The target is the protein component of ribonuclease P from Neorickettsia, with this sequence: MRLRGVKILSGRTFRYYQCNSFGCRSGSILLLISRGTTVEPVVGFIVTKKVGSAVKRNKVRRKLRGLLPFLVSMKKLLNRAYIFIPSPASVFSDFSAMREDVLSCLERAGRSH

The starting binder is a nanobody, numbered sequentially along its chain: QVQLQESGGGTVQPGGSLKLSCSAAPEGGSTILSMGWFRQAPGQEREFVAGILFVIDSPYYADSVKGRFTISRDNAMNAVYLQMNSVKAEDTAVYYCAAQLENDEGIIFTEVKYWGQGTQVTVSS

In silico complex, binder last:
Amino acid sequence: MRLRGVKILSGRTFRYYQCNSFGCRSGSILLLISRGTTVEPVVGFIVTKKVGSAVKRNKVRRKLRGLLPFLVSMKKLLNRAYIFIPSPASVFSDFSAMREDVLSCLERAGRSH
Amino acid sequence: QVQLQESGGGTVQPGGSLKLSCSAAPEGGSTILSMGWFRQAPGQEREFVAGILFVIDSPYYADSVKGRFTISRDNAMNAVYLQMNSVKAEDTAVYYCAAQLENDEGIIFTEVKYWGQGTQVTVSS
Repeated sequence: MRLRGVKILSGRTFRYYQCNSFGCRSGSILLLISRGTTVEPVVGFIVTKKVGSAVKRNKVRRKLRGLLPFLVSMKKLLNRAYIFIPSPASVFSDFSAMREDVLSCLERAGRSH
Repeated sequence: QVQLQESGGGTVQPGGSLKLSCSAAPEGGSTILSMGWFRQAPGQEREFVAGILFVIDSPYYADSVKGRFTISRDNAMNAVYLQMNSVKAEDTAVYYCAAQLENDEGIIFTEVKYWGQGTQVTVSS
């Protein structure tokens, strides 16, 4: 599954990138960023049942997915794997707050990674 | 901050089994990102054995222990267990419980900040 400029991971490939990834939380978003490089930026979303009903989980997933065009256009994604793991509080986060949380994690990863 | 307390170490025969336990007491409402086990044999560096990412309940194992060791957690408690089966002489080491918090940034299972005191496991005839 693909969005222009980024590949979206399926669930089985998540395990390959989870160990030895840089982990960072800001607000309702935990972001894992692979140490290893990829051919192109890849992203994954892990929205657990703790977030809520299927409807709530799908809404959160759509908000996170909606950030991708912005992140691609602003060149915020390197050739790495990015796994987004929202907390239950993300149900109540607006798009702007979610964006700032993701940008905060990406900035911290750039300084440490 | 998180305080870690291990137990369950001891002497076991080759081919035998042993179960290690670790409880965590995070301070200030901190959320645990991961817990796991590292080990250090005399004259060697501390090495990863097994770990769990709490947010997704995913276990991870070093190649040297796959199929022999199983890591699990207590869903109601911040505790992890290492079931060591089919133990070998090379499993002799001090085993350290390890934790990472969601508020701390770092490489998962590599940049560990919180350690237990260690528990000795000795595999001998």

The site includes the target's helical residues R15, Q18 and C19, the loop residues N20, S21 and R35, and a strand surface carrying F22 to R25, L30, L32, I46 and I85. The nanobody's CDR2 lies near target R15, Q18, I46 and I85, while CDR3 follows the stretch from C19 to R25 and CDR1 touches L30. All structures and changes in binding here are computed by a model, and none is measured.

What is your best estimate: does K113→R in the binder's CDR3 strengthen, weaken or preserve binding? It preserves it, by this estimate. Neither lysine nor arginine keeps a lasting contact with the target, and the charge is unchanged, so the interface probably has little to respond to. The starting design remains the parent sequence, the best so far, on which the next mutation is made.

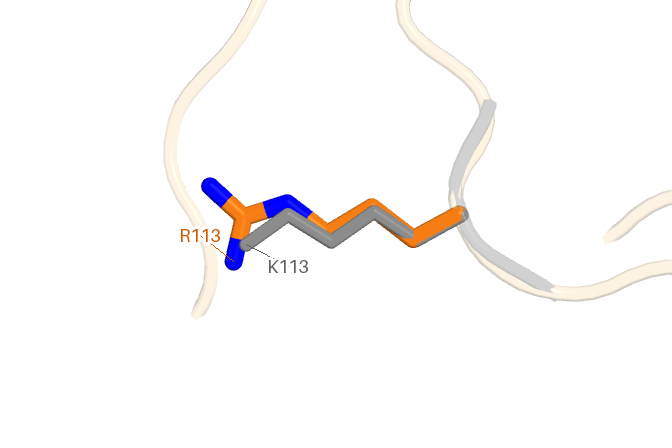
Binder K113→R, with the old side chain gray and the new one orange; target residues, blue in these close-ups, are too distant to appear. These views use one predicted model apiece and draw its polar contacts as dashes; the text counts only contacts that most of the models share.

Is the S58→R variant, in CDR2, predicted to bind more strongly than the parent sequence? Yes, more strongly. Serine hydrogen-bonds to target R15, whereas the longer arginine rests against target Q18 and hydrogen-bonds there. Binder V55 and I56 also gain contacts with target L30 and I85, though binder T110 loses its bond to target N20. These gains appear to outweigh the cost of a positive charge near R15. R58 is carried forward.

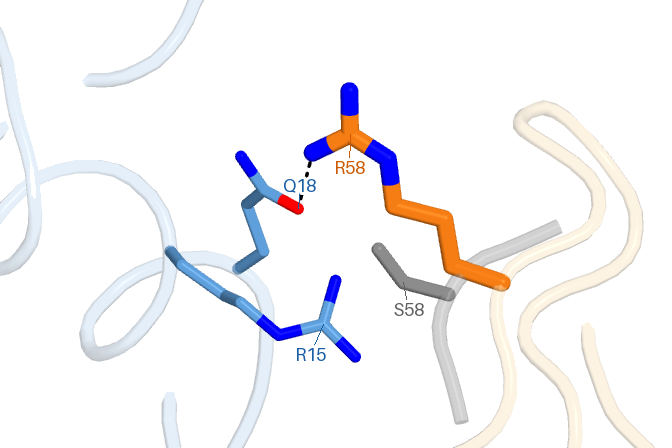
Binder S58→R beside target R15 and Q18.

Would you class E105→F, in CDR3, as affinity-enhancing, affinity-reducing or affinity-neutral? Affinity-neutral, in the model. Glutamate forms a salt bridge with target R108 and a hydrogen bond with target S112. Phenylalanine gives these up and lies across target F22, G23, C24, L30 and L32, while binder L33, G106 and I107 lose contacts with that same patch. The new packing seems only to replace what is lost, and the mutation is not kept.

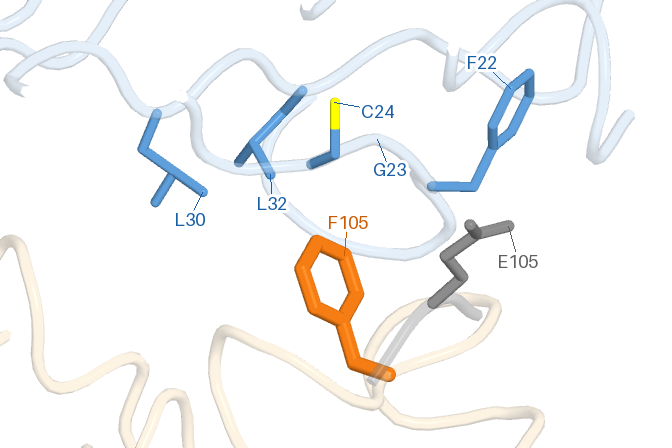
Binder E105→F with target F22, G23, C24, L30 and L32, the old binder laid onto the new pose.

Do you expect G106→Y, in CDR3, to strengthen, weaken or preserve binding? It weakens it greatly, by this estimate. Glycine makes a backbone-to-backbone hydrogen bond with target G23. Tyrosine merely leans on G23, and binder L33, R58 and E105 lose packing as well. Glycine fits tight spaces and unusual backbone angles, so a large ring here probably disturbs the whole loop.

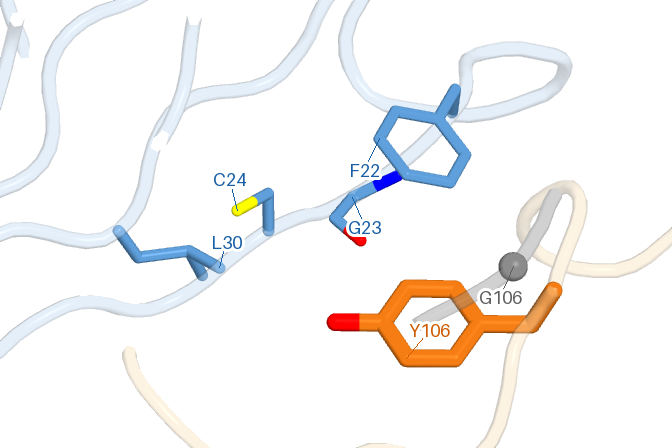
Binder G106→Y near target F22, G23, C24 and L30.

Is the E105→P variant a stronger predicted binder than the parent sequence? Yes, stronger. The salt bridge to target R108 gives way to hydrogen bonds from proline's backbone to target R35 and H113. Binder G106 loses its bond to target G23, and binder I107 and I108 lose some packing. The contacts alone do not explain the gain, but proline restricts the backbone and may favor a suitable CDR3 shape. P105 joins R58 in the parent sequence.

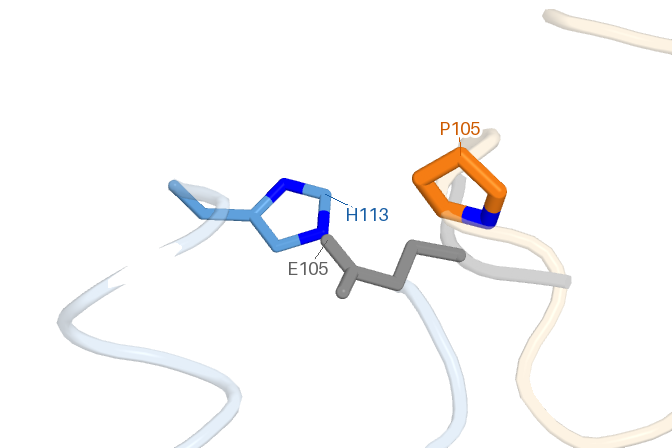
Binder E105→P with target H113, the old binder laid onto the new pose.

Categorise Y60→R, in CDR2: affinity-enhancing, affinity-reducing or affinity-neutral? Strongly affinity-reducing, as computed. Tyrosine touches target C19 and hydrogen-bonds to target Q18, while arginine retains only the C19 contact. New contacts from binder P105 and G106 do not compensate. Losing the ring and its bond is the likely cause, perhaps compounded by more positive charge near binder R58 and target R15.

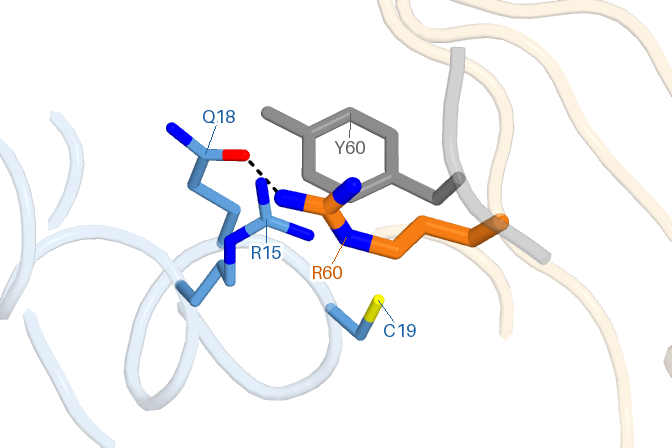
Binder Y60→R beside target R15, Q18 and C19.

By your estimate, does I56→L, in CDR2, strengthen, weaken or preserve binding? The prediction is that it preserves it. Isoleucine sits against target I46, T48 and I85. Leucine keeps I46 and I85 and exchanges T48 for Q18, and binder P59 gains a backbone hydrogen bond to target R15. This largely hydrophobic patch seems to accept either shape at the same size. I56 stays.

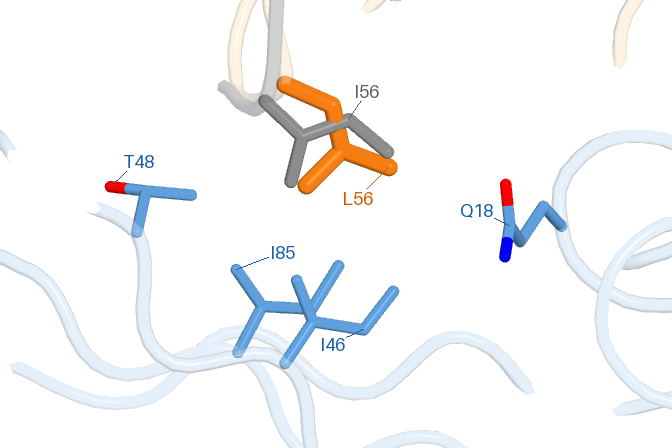
Binder I56→L among target Q18, I46, T48 and I85.

Should the F109→Y variant, in CDR3, bind more strongly than the parent sequence? No, it is predicted to be far weaker. Both rings contact target C19, but with tyrosine the nanobody shifts its pose, and new contacts from binder P105, G106 and I108 do not rescue it. The only chemical difference is a hydroxyl, which may lack room or a hydrogen-bonding partner here.

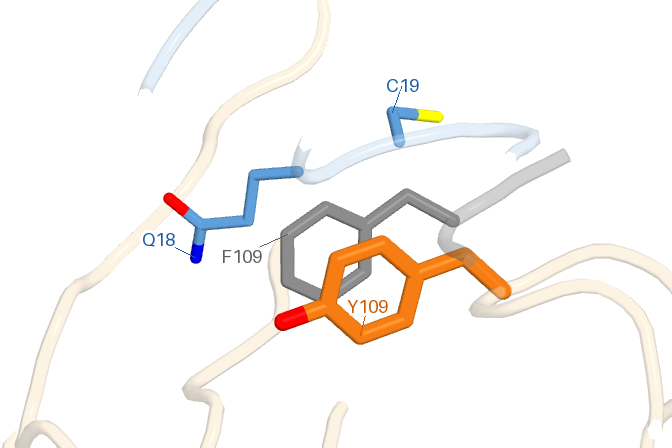
Binder F109→Y beside target Q18 and C19.

Is E102→W, in CDR3, affinity-enhancing, affinity-reducing or affinity-neutral? Affinity-reducing, according to the model. Glutamate lies along target R25 and forms a salt bridge with it. Tryptophan touches target R25, L30 and S87 and makes a backbone hydrogen bond with R25, but it cannot pair charges. The broader contact apparently fails to repay the lost salt bridge, so E102 stays.

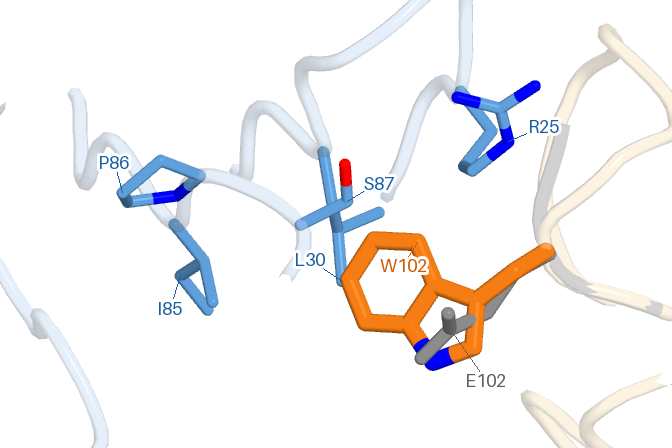
Binder E102→W with target R25, L30, I85, P86 and S87, the old binder laid onto the new pose.

What would you estimate for F109→L: stronger, weaker or preserved binding? Weaker, by this estimate. Phenylalanine rests on target C19, which leucine only grazes, although binder I108 picks up target L32. Taken with the tyrosine design, this suggests that hydrophobicity alone is insufficient, and that the position suits the reach of an aromatic ring without a polar tip.

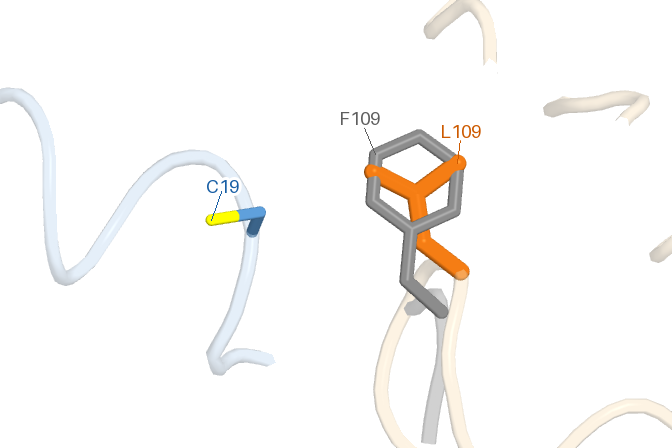
Binder F109→L beside target C19.

Is the G106→E variant expected to bind more strongly than the parent sequence? No, the prediction is far weaker. Glycine now only brushes target S21 and F22, yet with glutamate the model cannot place the nanobody reliably, so there are no new contacts to interpret. Since both an aromatic and an acidic replacement fare badly, glycine's value probably lies in its small size or backbone freedom.

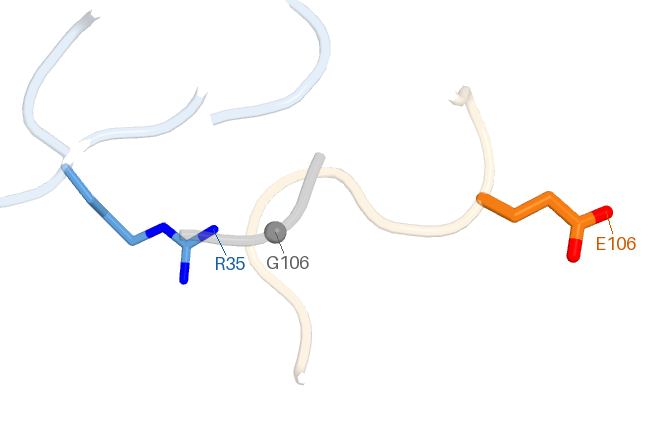
Binder G106→E near target R35, the variant laid onto the earlier design's pose.

How would you categorise I108→N, in CDR3: affinity-enhancing, affinity-reducing or affinity-neutral? Strongly affinity-reducing, by this prediction. Isoleucine nestles against target C19 and S21, and its backbone pairs with that of S21. Asparagine loses these contacts and makes a backbone hydrogen bond with target R35 as the pose shifts. Binder L33, N103 and F109 find new partners, but the hydrophobic side chain seems necessary to seat the loop.

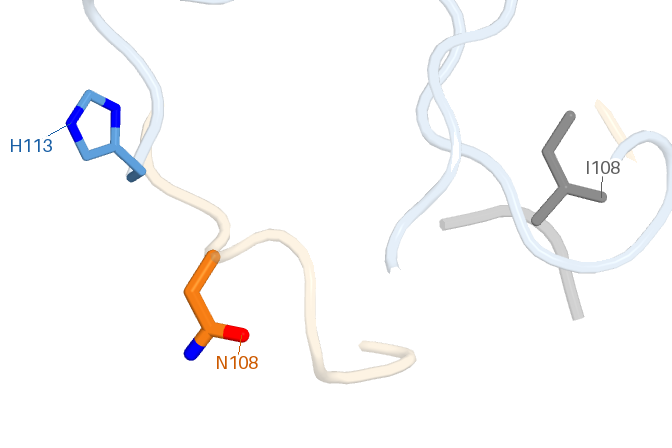
Binder I108→N with target H113, the old binder laid onto the new pose.

Would you estimate that R58→Y strengthens, weakens or preserves binding? It weakens it, in the model. Tyrosine removes the like-charge approach to target R15 and touches target C19, but the hydrogen bond to target Q18 disappears. Binder I56 also loses target I46, while binder L53 gains target L32. Reaching Q18 may matter more than relieving the repulsion, and R58 remains.

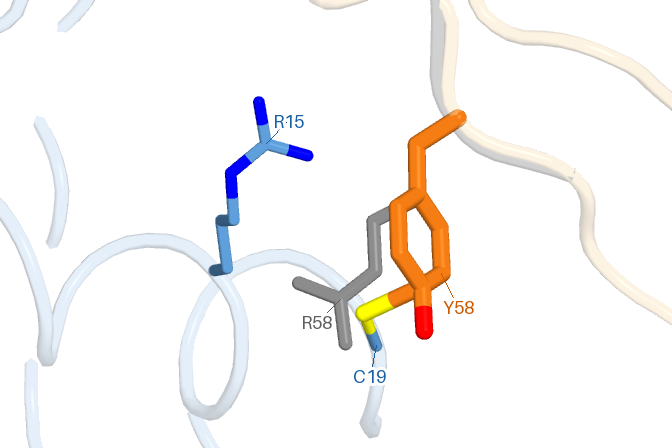
Binder R58→Y with target R15 and C19, the old binder laid onto the new pose.

Does the P105→N variant bind more strongly than the parent sequence, as modelled? No, more weakly. Proline's backbone bonds to target R35 and H113 vanish, and asparagine only skims target G23, C24, R25 and R108. Binder G106 and I108 regain contacts with target G23 and L32, but not enough to compensate. Asparagine plausibly loses proline's rigidity without supplying glutamate's salt bridge or phenylalanine's packing.

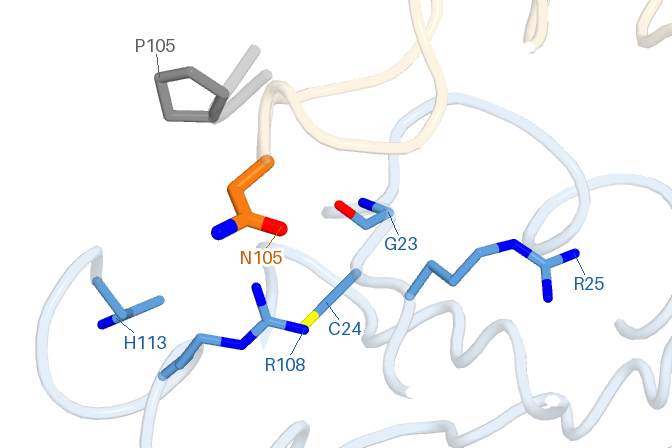
Binder P105→N near target G23, C24, R25, R108 and H113.

Would you call I56→W affinity-enhancing, affinity-reducing or affinity-neutral? Sharply affinity-reducing, as predicted. Isoleucine fits against target I46, T48 and I85, whereas the tryptophan design yields no trustworthy arrangement of the complex. Because leucine is tolerated, the likeliest explanation is size: this patch seems to have room for a medium aliphatic side chain but not for a double ring.

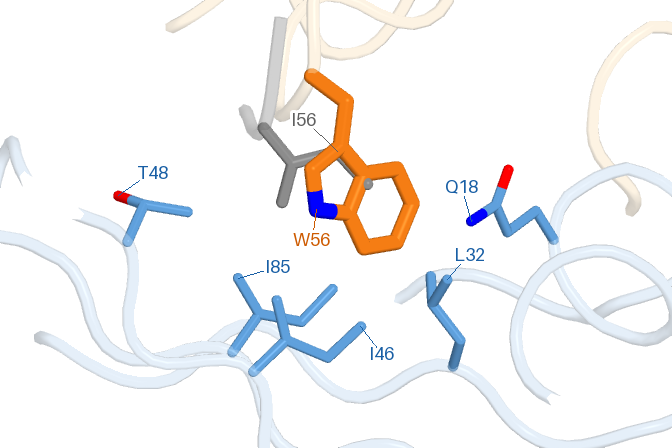
Binder I56→W near target Q18, L32, I46, T48 and I85.

What is your estimate for V112→P, in CDR3: does it strengthen, weaken or preserve binding? It strengthens it, by this estimate. Neither residue holds a persistent contact with the target. Elsewhere, binder L33 gains target L32, binder Y60 gains target R15, and the backbone of binder N103 pairs with target G23. The effect is presumably indirect, with proline steadying the base of CDR3. P112 enters the parent sequence alongside R58 and P105.

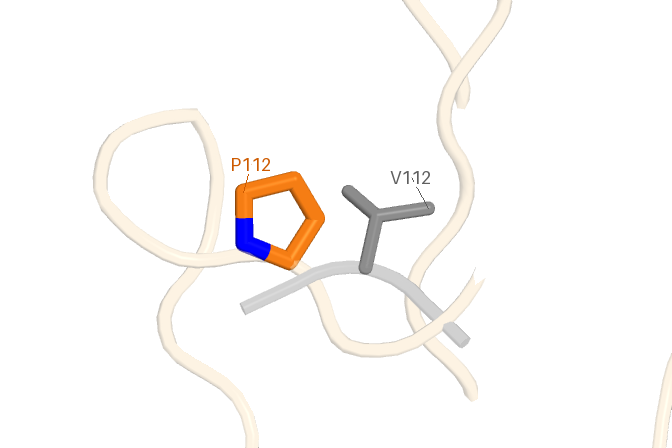
Binder V112→P, with no target residue near enough to be drawn.

Is the I107→V variant, in CDR3, a stronger predicted binder than the parent sequence? No, equivalent. Isoleucine contacts target N20, S21, F22 and R35, and the shorter valine keeps all but F22. Both are hydrophobic and branch close to the backbone, which may matter more than the extra reach. The parent sequence keeps I107.

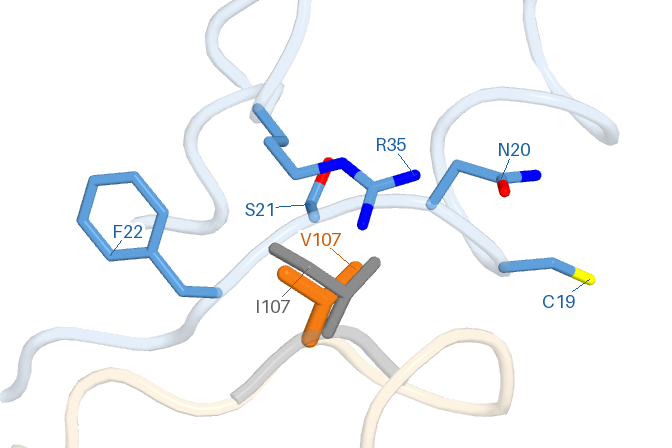
Binder I107→V among target C19, N20, S21, F22 and R35.

Categorise the reversion P105→E: affinity-enhancing, affinity-reducing or affinity-neutral? Affinity-neutral, as computed. Proline now just grazes target F22 and H113, and glutamate forms no lasting contact, not even its former salt bridge. Binder R58 also ceases to sit close to target R15. Proline's earlier advantage evidently depends on context, perhaps because binder P112 now supplies the loop's restraint. P105 is retained.

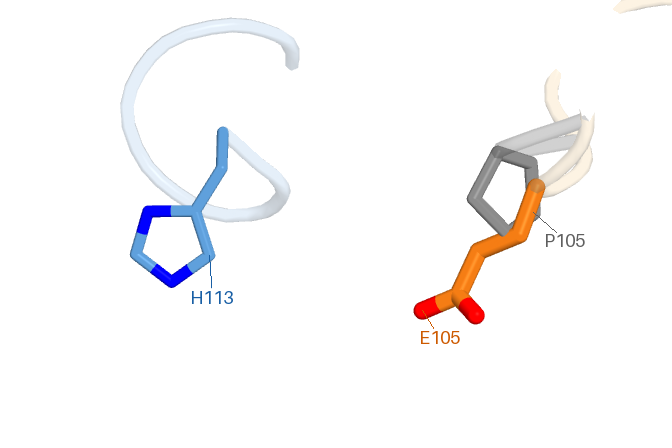
Binder P105→E near target H113.

Do you estimate that R58→K strengthens, weakens or preserves binding? It preserves it, by this estimate. Lysine hydrogen-bonds to target Q18 as arginine does, without the close approach to target R15. The serine and tyrosine designs lack that Q18 bond and fare worse than arginine, so a long hydrogen-bond donor appears to be what counts. R58 stays.

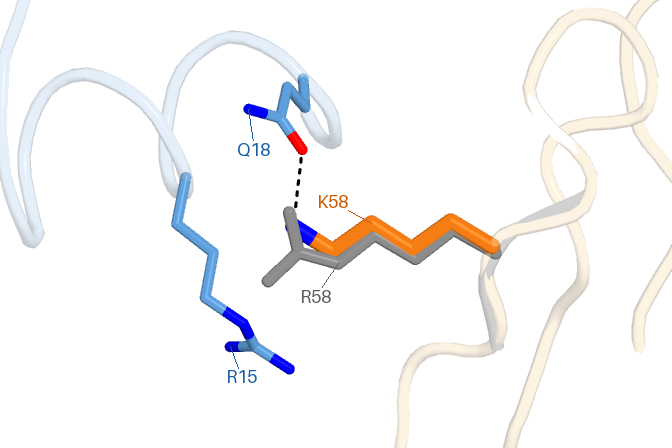
Binder R58→K beside target R15 and Q18.

The best design overall carries S58→R, E105→P and V112→P. Its interface is modelled with confidence, and it is predicted to bind far better than the starting nanobody.

Its sequence is: QVQLQESGGGTVQPGGSLKLSCSAAPEGGSTILSMGWFRQAPGQEREFVAGILFVIDRPYYADSVKGRFTISRDNAMNAVYLQMNSVKAEDTAVYYCAAQLENDPGIIFTEPKYWGQGTQVTVSS

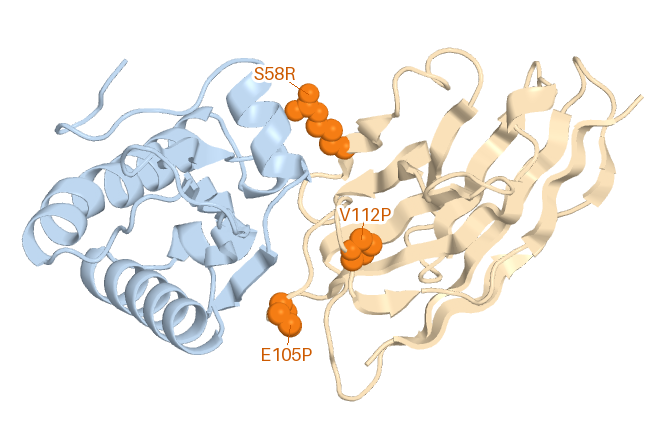
The final complex, with the target pale blue, the binder pale orange and the side chains that differ from the start as orange spheres.

Against this target, the predictions favor a binder that holds the helix at Q18 and C19 while CDR3 pairs its backbone with target S21 and G23. In CDR2, they favor arginine or lysine at 58 and tyrosine at 60, both reaching target Q18, with isoleucine or leucine at 56 against target I46 and I85. In CDR3, they favor glutamate at 102 opposite target R25, glycine at 106, isoleucine or valine at 107, and isoleucine at 108 and phenylalanine at 109 against target C19. Proline at binder 112 helps without touching the target, and once it is present, 105 accepts either proline or glutamate.

The predictions disfavor tryptophan at binder 56 or 102, tyrosine at 58, arginine at 60, asparagine at 105 or 108, and a bulky or charged replacement for G106. Binder F109 tolerates neither an added hydroxyl nor a change to leucine. Throughout, they reward side chains that fit the available space and preserve the loop's shape over those that simply touch more of the target.